# Tuning a minibinder for an Oligoflexus antitoxin

The target is an MbcA/ParS/Xre antitoxin family protein from Oligoflexus.

Target sequence: MPNITAPSINQKERDRILTQAVLKAAGILALSQNDLSQIIGESEATMSRTFQGARTIRERSKEGELAVMLIRAFRSLDAIVGGKEQAIRHWFHTSNRHMGEMVPAELVKSVEGLSHVCAYLDAMRGKI

Starting binder: DDEFWREFEELFDEFQEAIEEGGLSLDEVFSEDNPEGNRLFRRFLSRLGDRLARLFEEERRRR

Predicted complex (target, then binder):
């Protein structure tokens, strides 16, 4: 039985908040719609509907877990650079020795790379 | 899993309450053209981040 109870208003609002938070983080990170679709594992068509407000990313889904991980990476980077959006974009799109000369924006397109970026940024944040 | 999402849900509920107390709607907070919404979002992320980091670290140690 897929849903014996309609989602509560709070649950629908949490899905909406999750969706808007990840879209806003992606915007500040300068990630395209196509980039985000690859990161959270949705088709470009589905992601387009999400950007248009026609769909939400649901909590407790695989896409939701990946969205939260991206938000975690953004929060850690944002804290490291003191909210400077140009520094956020620069770091995220520049190759990095500590990432095997890979670009973080490309690394986050796989689960393993996203986990690595999150762990690295969390460790760097702890130094400040 | 359920404990992780419950903590996440509580933080988002707190964020929604703070938005309403500040006299903003959710749409206003996430508008690219709303500097007050951007500040509120970043402050919420700062508060959220410490809890998320602890939750992930505690999960690792339990494994």
């Amino acid at each position: 039985m897929p849903n014996i109870t309609a989602p509560s208003i709070n649950q629908k609002e949490r899905d909406r908040i999750l969706t808007q938070a990840v879209l806003k983080a992606a915007g500040i990170l300068a990630l395209s719609q196509n980039d985000l679709s690859q990161i959270i594992g949705e088709s470009e068509a589905t992601m387009s509907r999400t950007f248009q407000g026609a769909r939400t990313i649901r909590e407790r889904s695989k896409e939701g877990e990946l969205a939260v991980m991206l938000i975690r990476a953004f929060r850690s980077l944002d804290a490291i650079v003191g909210g400077k959006e140009q520094a956020i974009r620069h770091w995220f799109h520049t190759s990095n020795r500590h990432m095997g000369e890979m670009v973080p924006a490309e690394l986050v397109k796989s689960v393993e790379g996203l986990s690595h970026v999150c762990a690295y940024l969390d460790a760097m944040r702890g130094k400040i | 899993d359920d404990e992780f999402w419950r903590e996440f849900e509580e933080l988002f509920d707190e964020f929604q309450e703070a938005i309403e107390e500040g006299g903003l709607s959710l749409d206003e907070v996430f508008s690219e053209d709303n500097p007050e919404g951007n500040r509120l979002f970043r402050r919420f992320l700062s508060r959220l981040g410490d809890r998320l980091a602890r939750l992930f670290e505690e999960e690792r140690r339990r494994r």

All structures and binding outcomes here are computed, and none has been tested experimentally.

## L26 to S, S46 to N

Is predicted binding lost when the binder changes L to S at position 26 and S to N at position 46? Yes, it declines, so the starting design remains the baseline. L26 rests against target R16 and I17, while S46 forms a backbone hydrogen bond with target R75. The variant cannot be placed reliably. Serine probably offers too little nonpolar surface for I17, though either change could be responsible.

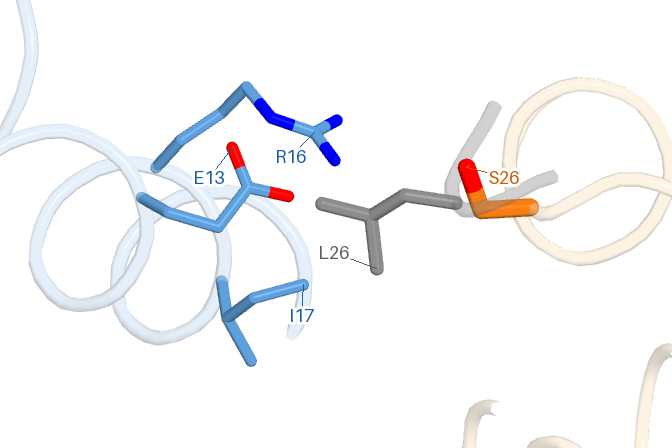
L to S at position 26 beside target E13, R16 and I17, with the old side chain gray, the new one orange and target residues blue. The close-ups each come from a single predicted structure, whose polar contacts are dashed; a bond that most other predictions lack is treated as absent in the text.

## E9 to F, R42 to D

Is E to F at position 9, with R to D at position 42, a predicted improvement or regression? A regression, and the baseline stands. E9 forms salt bridges with target R14 and R60, and R42 with target D78 and E85. No dependable pose emerges, plausibly because one change removes a complementary charge and the other puts an acid among acids.

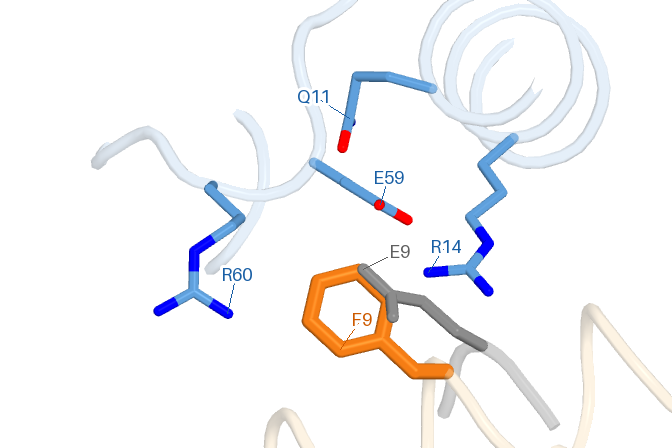
E to F at position 9, with target R14, E59 and R60.

## W5 to Q, L45 to I

Consider W to Q at position 5 and L to I at position 45. Do they raise, lower or preserve predicted binding? They raise it, making a new baseline. Q5 gives up tryptophan's broad contact, including target E65 and V68, and only grazes R14 and R60. I45 keeps leucine's contact with target F74 and packs on I71 and R75, a patch that may suit its branched shape. The binder's first helix also rearranges its contacts, so credit is hard to assign.

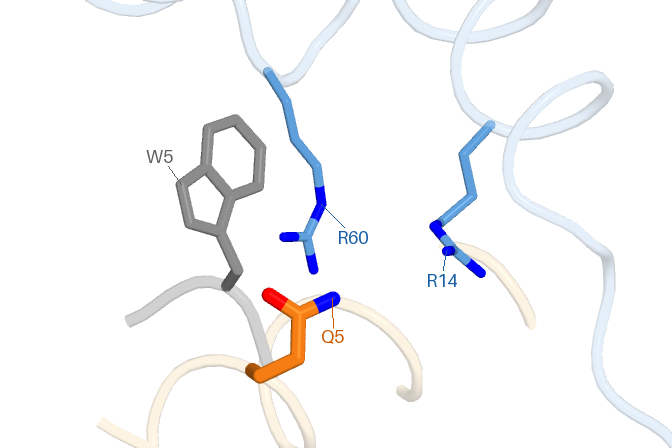
W to Q at position 5 near target R14 and R60, with the old binder overlaid on the new pose.

## F30 to I, L48 to I

What are F to I at position 30 and L to I at position 48 likely to do to binding? Likely diminish it greatly, so neither is kept. F30 lies across target Q20, A21 and K24, and L48 meets target I71. The variant's placement is uncertain. Both sites stay hydrophobic, which suggests that shape matters at one or both.

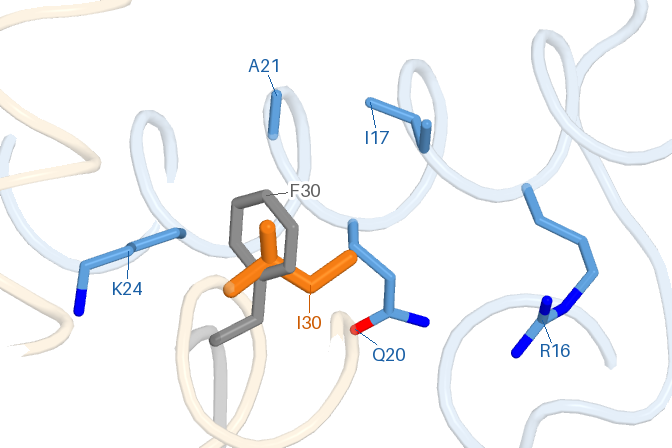
F to I at position 30, overlaid on the earlier pose near target Q20, A21 and K24.

## F41 to R, D50 to E

Is predicted binding better after F to R at position 41 and D to E at position 50, or not? Not. It is far worse, with no reliable pose, and the baseline holds. F41 covers target A21, K24, A25 and F74, a largely nonpolar patch whose lysine could repel arginine. D50 pairs with target R75 and R125. Glutamate keeps that charge but lengthens its reach.

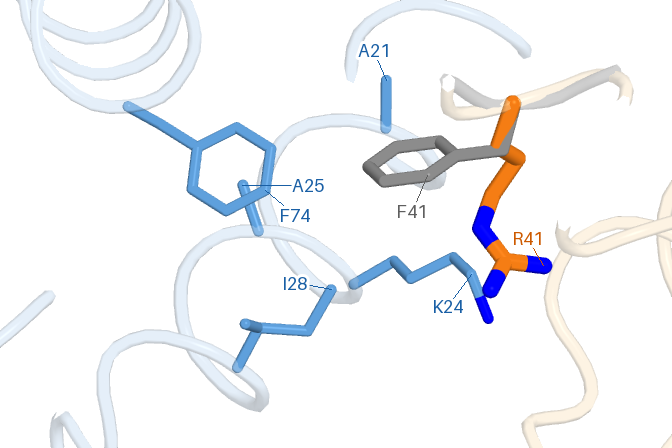
F to R at position 41, overlaid on the earlier pose near target A21, K24, A25 and F74.

## E17 to R, A53 to T

Is predicted binding lost with E to R at position 17 and A to T at position 53? No, it is gained, and both changes carry forward. Binder position 17 makes no lasting contact either way. T53 brushes target R72, D122 and R125, which alanine did not steadily reach. Its hydroxyl may suit these charged neighbors, but such light contact explains little.

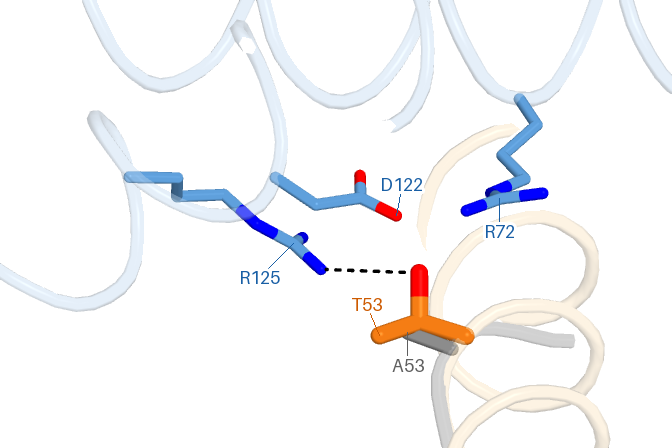
A to T at position 53, with target R72, D122 and R125.

## F30 to D, F56 to E

Does the model make F to D at position 30, with F to E at position 56, an improvement or a regression? A large regression, leaving the baseline in place. F30 packs on target Q20, A21 and K24, and F56 on target R72. The variant finds no convincing pose. Although both acids could face basic residues, charge apparently cannot replace the lost packing.

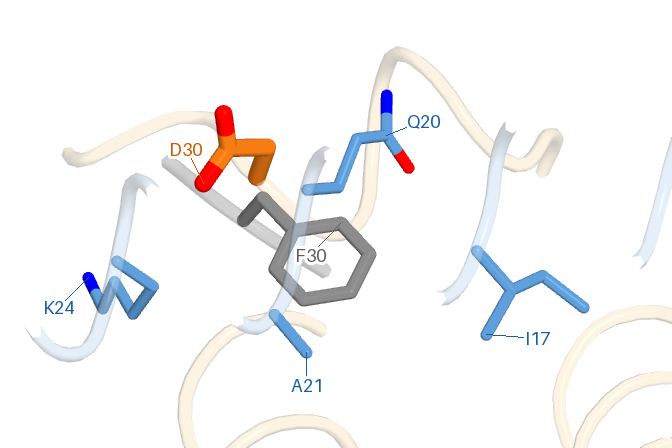
F to D at position 30, with target I17, Q20, A21 and K24.

## F56 to A

Consider F to A at position 56. Does it raise, lower or preserve predicted binding? It raises it and sets a new baseline. Alanine only skims target R72, and binder S46 loses its backbone hydrogen bond to target R75, so the contacts do not explain the gain. The ring is dispensable, which points to position 30 or the added glutamate as the previous variant's problem.

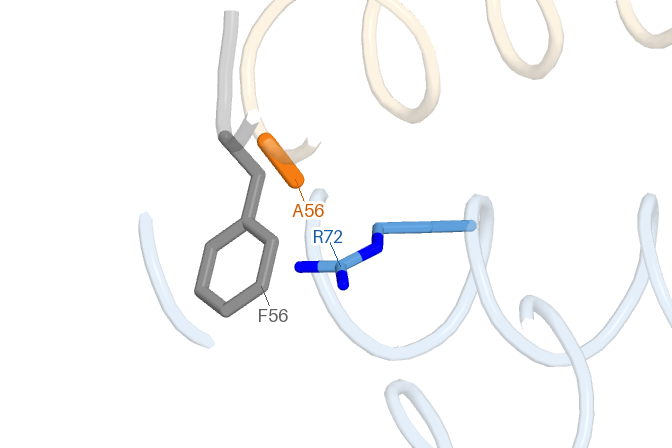
F to A at position 56, with target R72.

## R17 to E, L26 to P

What are R to E at position 17 and L to P at position 26 likely to do to binding? Likely weaken it sharply, so both are dropped. Binder position 17 still has no steady partner. P26 keeps leucine's contact with target R16 but loses I17, and proline may also distort the second helix. The charge reversal could contribute too.

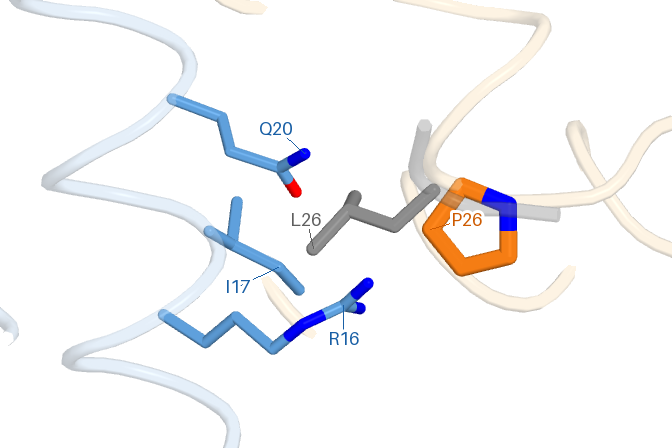
L to P at position 26, with target R16, I17 and Q20.

## F41 to M, S46 to A

Is predicted binding better after F to M at position 41 and S to A at position 46? Better, yes, and this becomes the baseline. M41 retains target A21 and K24, trading A25, I28 and F74 for Q20. A46 packs on target R75 without serine's hydrogen bond. Flexible methionine and helix-favoring alanine may let the binder settle differently, as its F30 now reaches target R16 and I17.

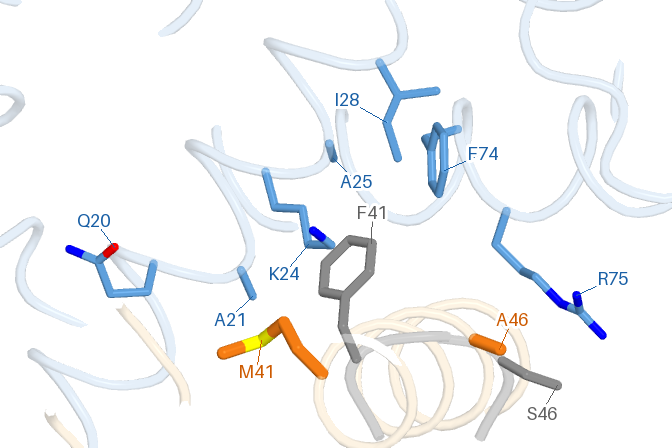
F to M at position 41 and S to A at position 46, with target Q20, A21, K24, F74 and R75.

## F4 to R, E9 to D

Is predicted binding lost with F to R at position 4 and E to D at position 9? No, it improves, and both join the baseline. E9 had come to touch target R14 only lightly, whereas D9 forms a salt bridge with it, perhaps because the shorter acid sits better. R4 grazes target E65 and V68, where F4 no longer had steady contact. Either change may help.

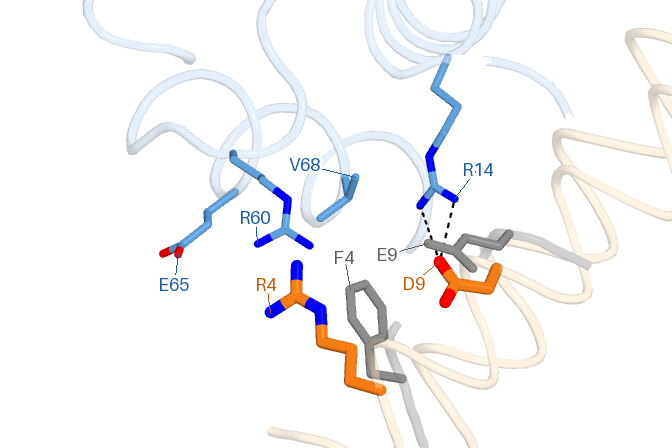
E to D at position 9 and F to R at position 4, with target R14, R60, E65 and V68.

## F15 to Y, F44 to R

Is F to Y at position 15, with F to R at position 44, a predicted improvement or regression? A severe regression, so the baseline stays. Both phenylalanines press on target I17, and F44 also meets A21. The variant has no trustworthy pose. Burying a hydroxyl or a charge against this nonpolar surface is probably costly.

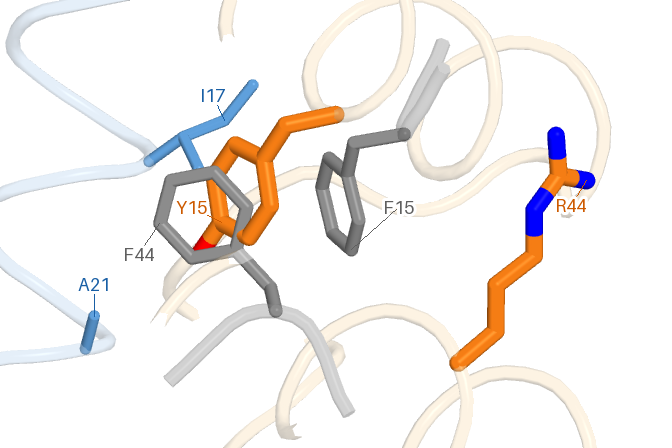
F to Y at position 15 and F to R at position 44, overlaid on the earlier pose near target I17 and A21.

## F44 to L, I45 to V

Consider F to L at position 44 and I to V at position 45. Do they raise, lower or preserve predicted binding? They lower it and are set aside. L44 loses target A21 and only just reaches I17. V45 keeps isoleucine's partners, target A21, K24 and F74, but binder M41 and R42 stop packing on K24. The smaller side chains seem to underfill the interface.

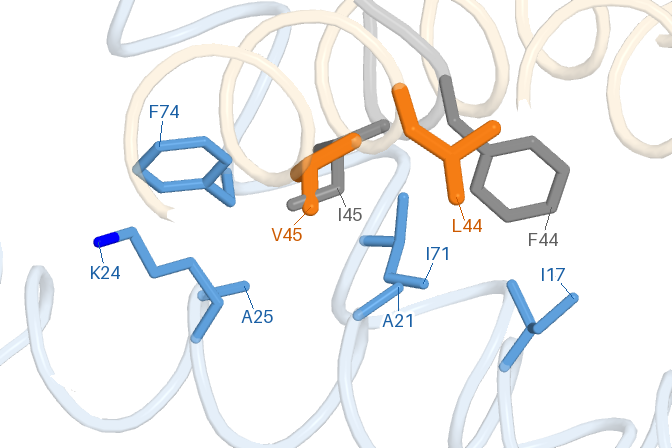
I to V at position 45 and F to L at position 44, with target I17, A21, K24 and F74.

## E20 to H

What is E to H at position 20 likely to do to binding? Likely very little, and the baseline keeps E20. Neither side chain contacts the target consistently, so removing the charge probably disturbs nothing important.

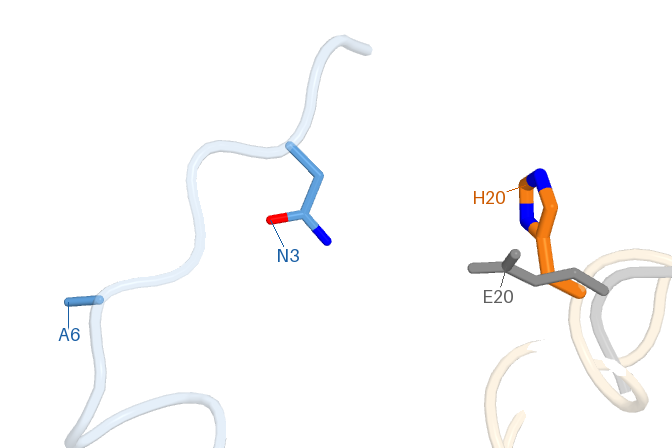
E to H at position 20, with target N3 and A6.

## F12 to W, L48 to I

Is predicted binding better after F to W at position 12 and L to I at position 48? No, it is much worse, and neither is kept. W12 retains target R14 and I17, loses I9, and adds L18 and a hydrogen bond to E59. I48 still meets target I71. However, binder M41 loses target Q20 and F44 loses A21. The larger ring may displace the binder, though I48 now appears in two poor variants.

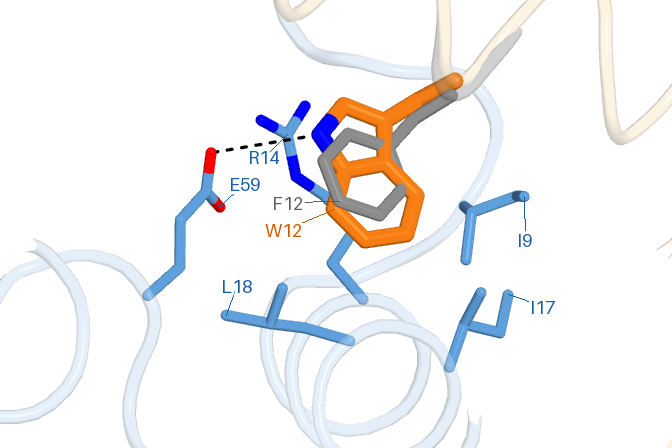
F to W at position 12, with target I9, R14, I17, L18 and E59.

## Q16 to A

Is predicted binding lost with Q to A at position 16? No, it is preserved, and the baseline retains Q16. Both residues pack on target I9, suggesting that glutamine's amide adds little.

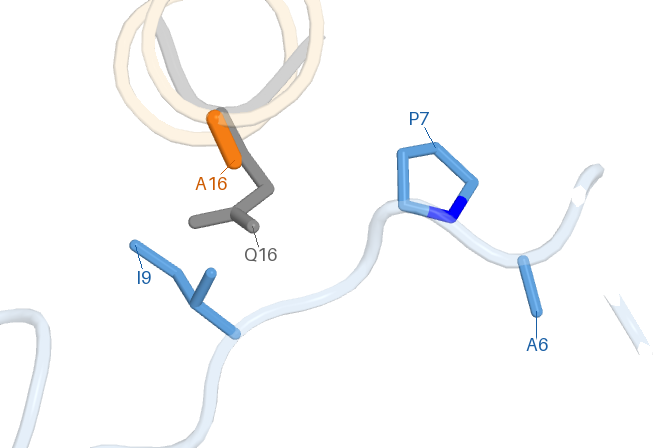
Q to A at position 16, with target A6, P7 and I9.

## F8 to I, E28 to Q

Is F to I at position 8, with E to Q at position 28, a predicted improvement or regression? Neither; it performs on par and is not adopted. Binder position 8 skims target R14 and E59 either way, and position 28 has no steady partner. Binder F12 gains contact with target E59, without evident benefit.

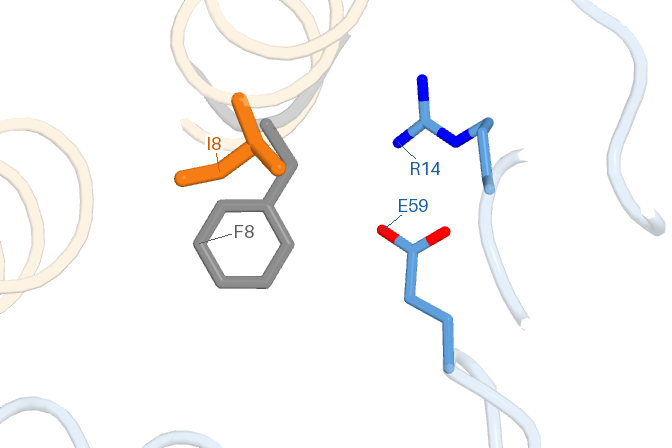
F to I at position 8, with target R14 and E59.

## What this target wants

The best design is the baseline established with R4 and D9, also carrying Q5, R17, M41, I45, A46, T53 and A56. It is predicted to bind far better than the start, with a confidently modelled interface.

Final binder: DDERQREFDELFDEFQRAIEEGGLSLDEVFSEDNPEGNRLMRRFIARLGDRLTRLAEEERRRR

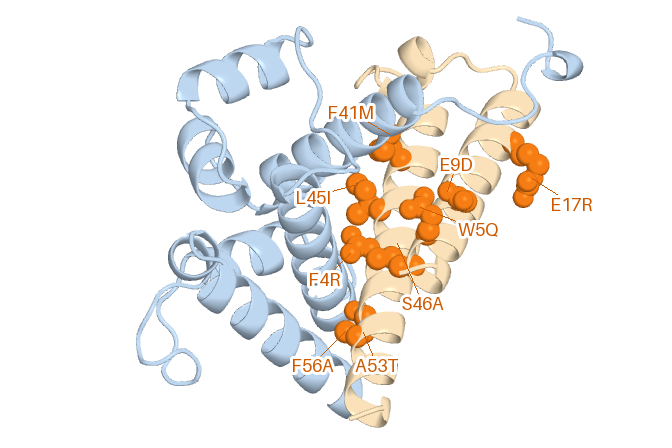
The final complex, with the target pale blue, the binder pale orange and side chains that differ from the start as orange spheres.

The predictions favor a closely fitted hydrophobic core. Binder F12, F15, L26, F30 and F44 surround target I17, while M41 and I45 cover target A21 and K24, and L48 meets target I71. Around that core they favor complementary charges: binder D9 with target R14, D27 with R16, D50 with R75 and R125, and R42 with D78 and E85. Small side chains suit binder positions 46, 53 and 56, with T53 hydrogen bonding to target D122, while positions 8, 16, 20 and 28 tolerate the changes tried.

Most changes came in pairs, so individual blame is tentative. Still, the predictions argue against charged or polar replacements in the core, shrinking positions 26, 30, 44 or 45, tryptophan at 12, isoleucine at 48, and removing the charge at 9 or reversing it at 42.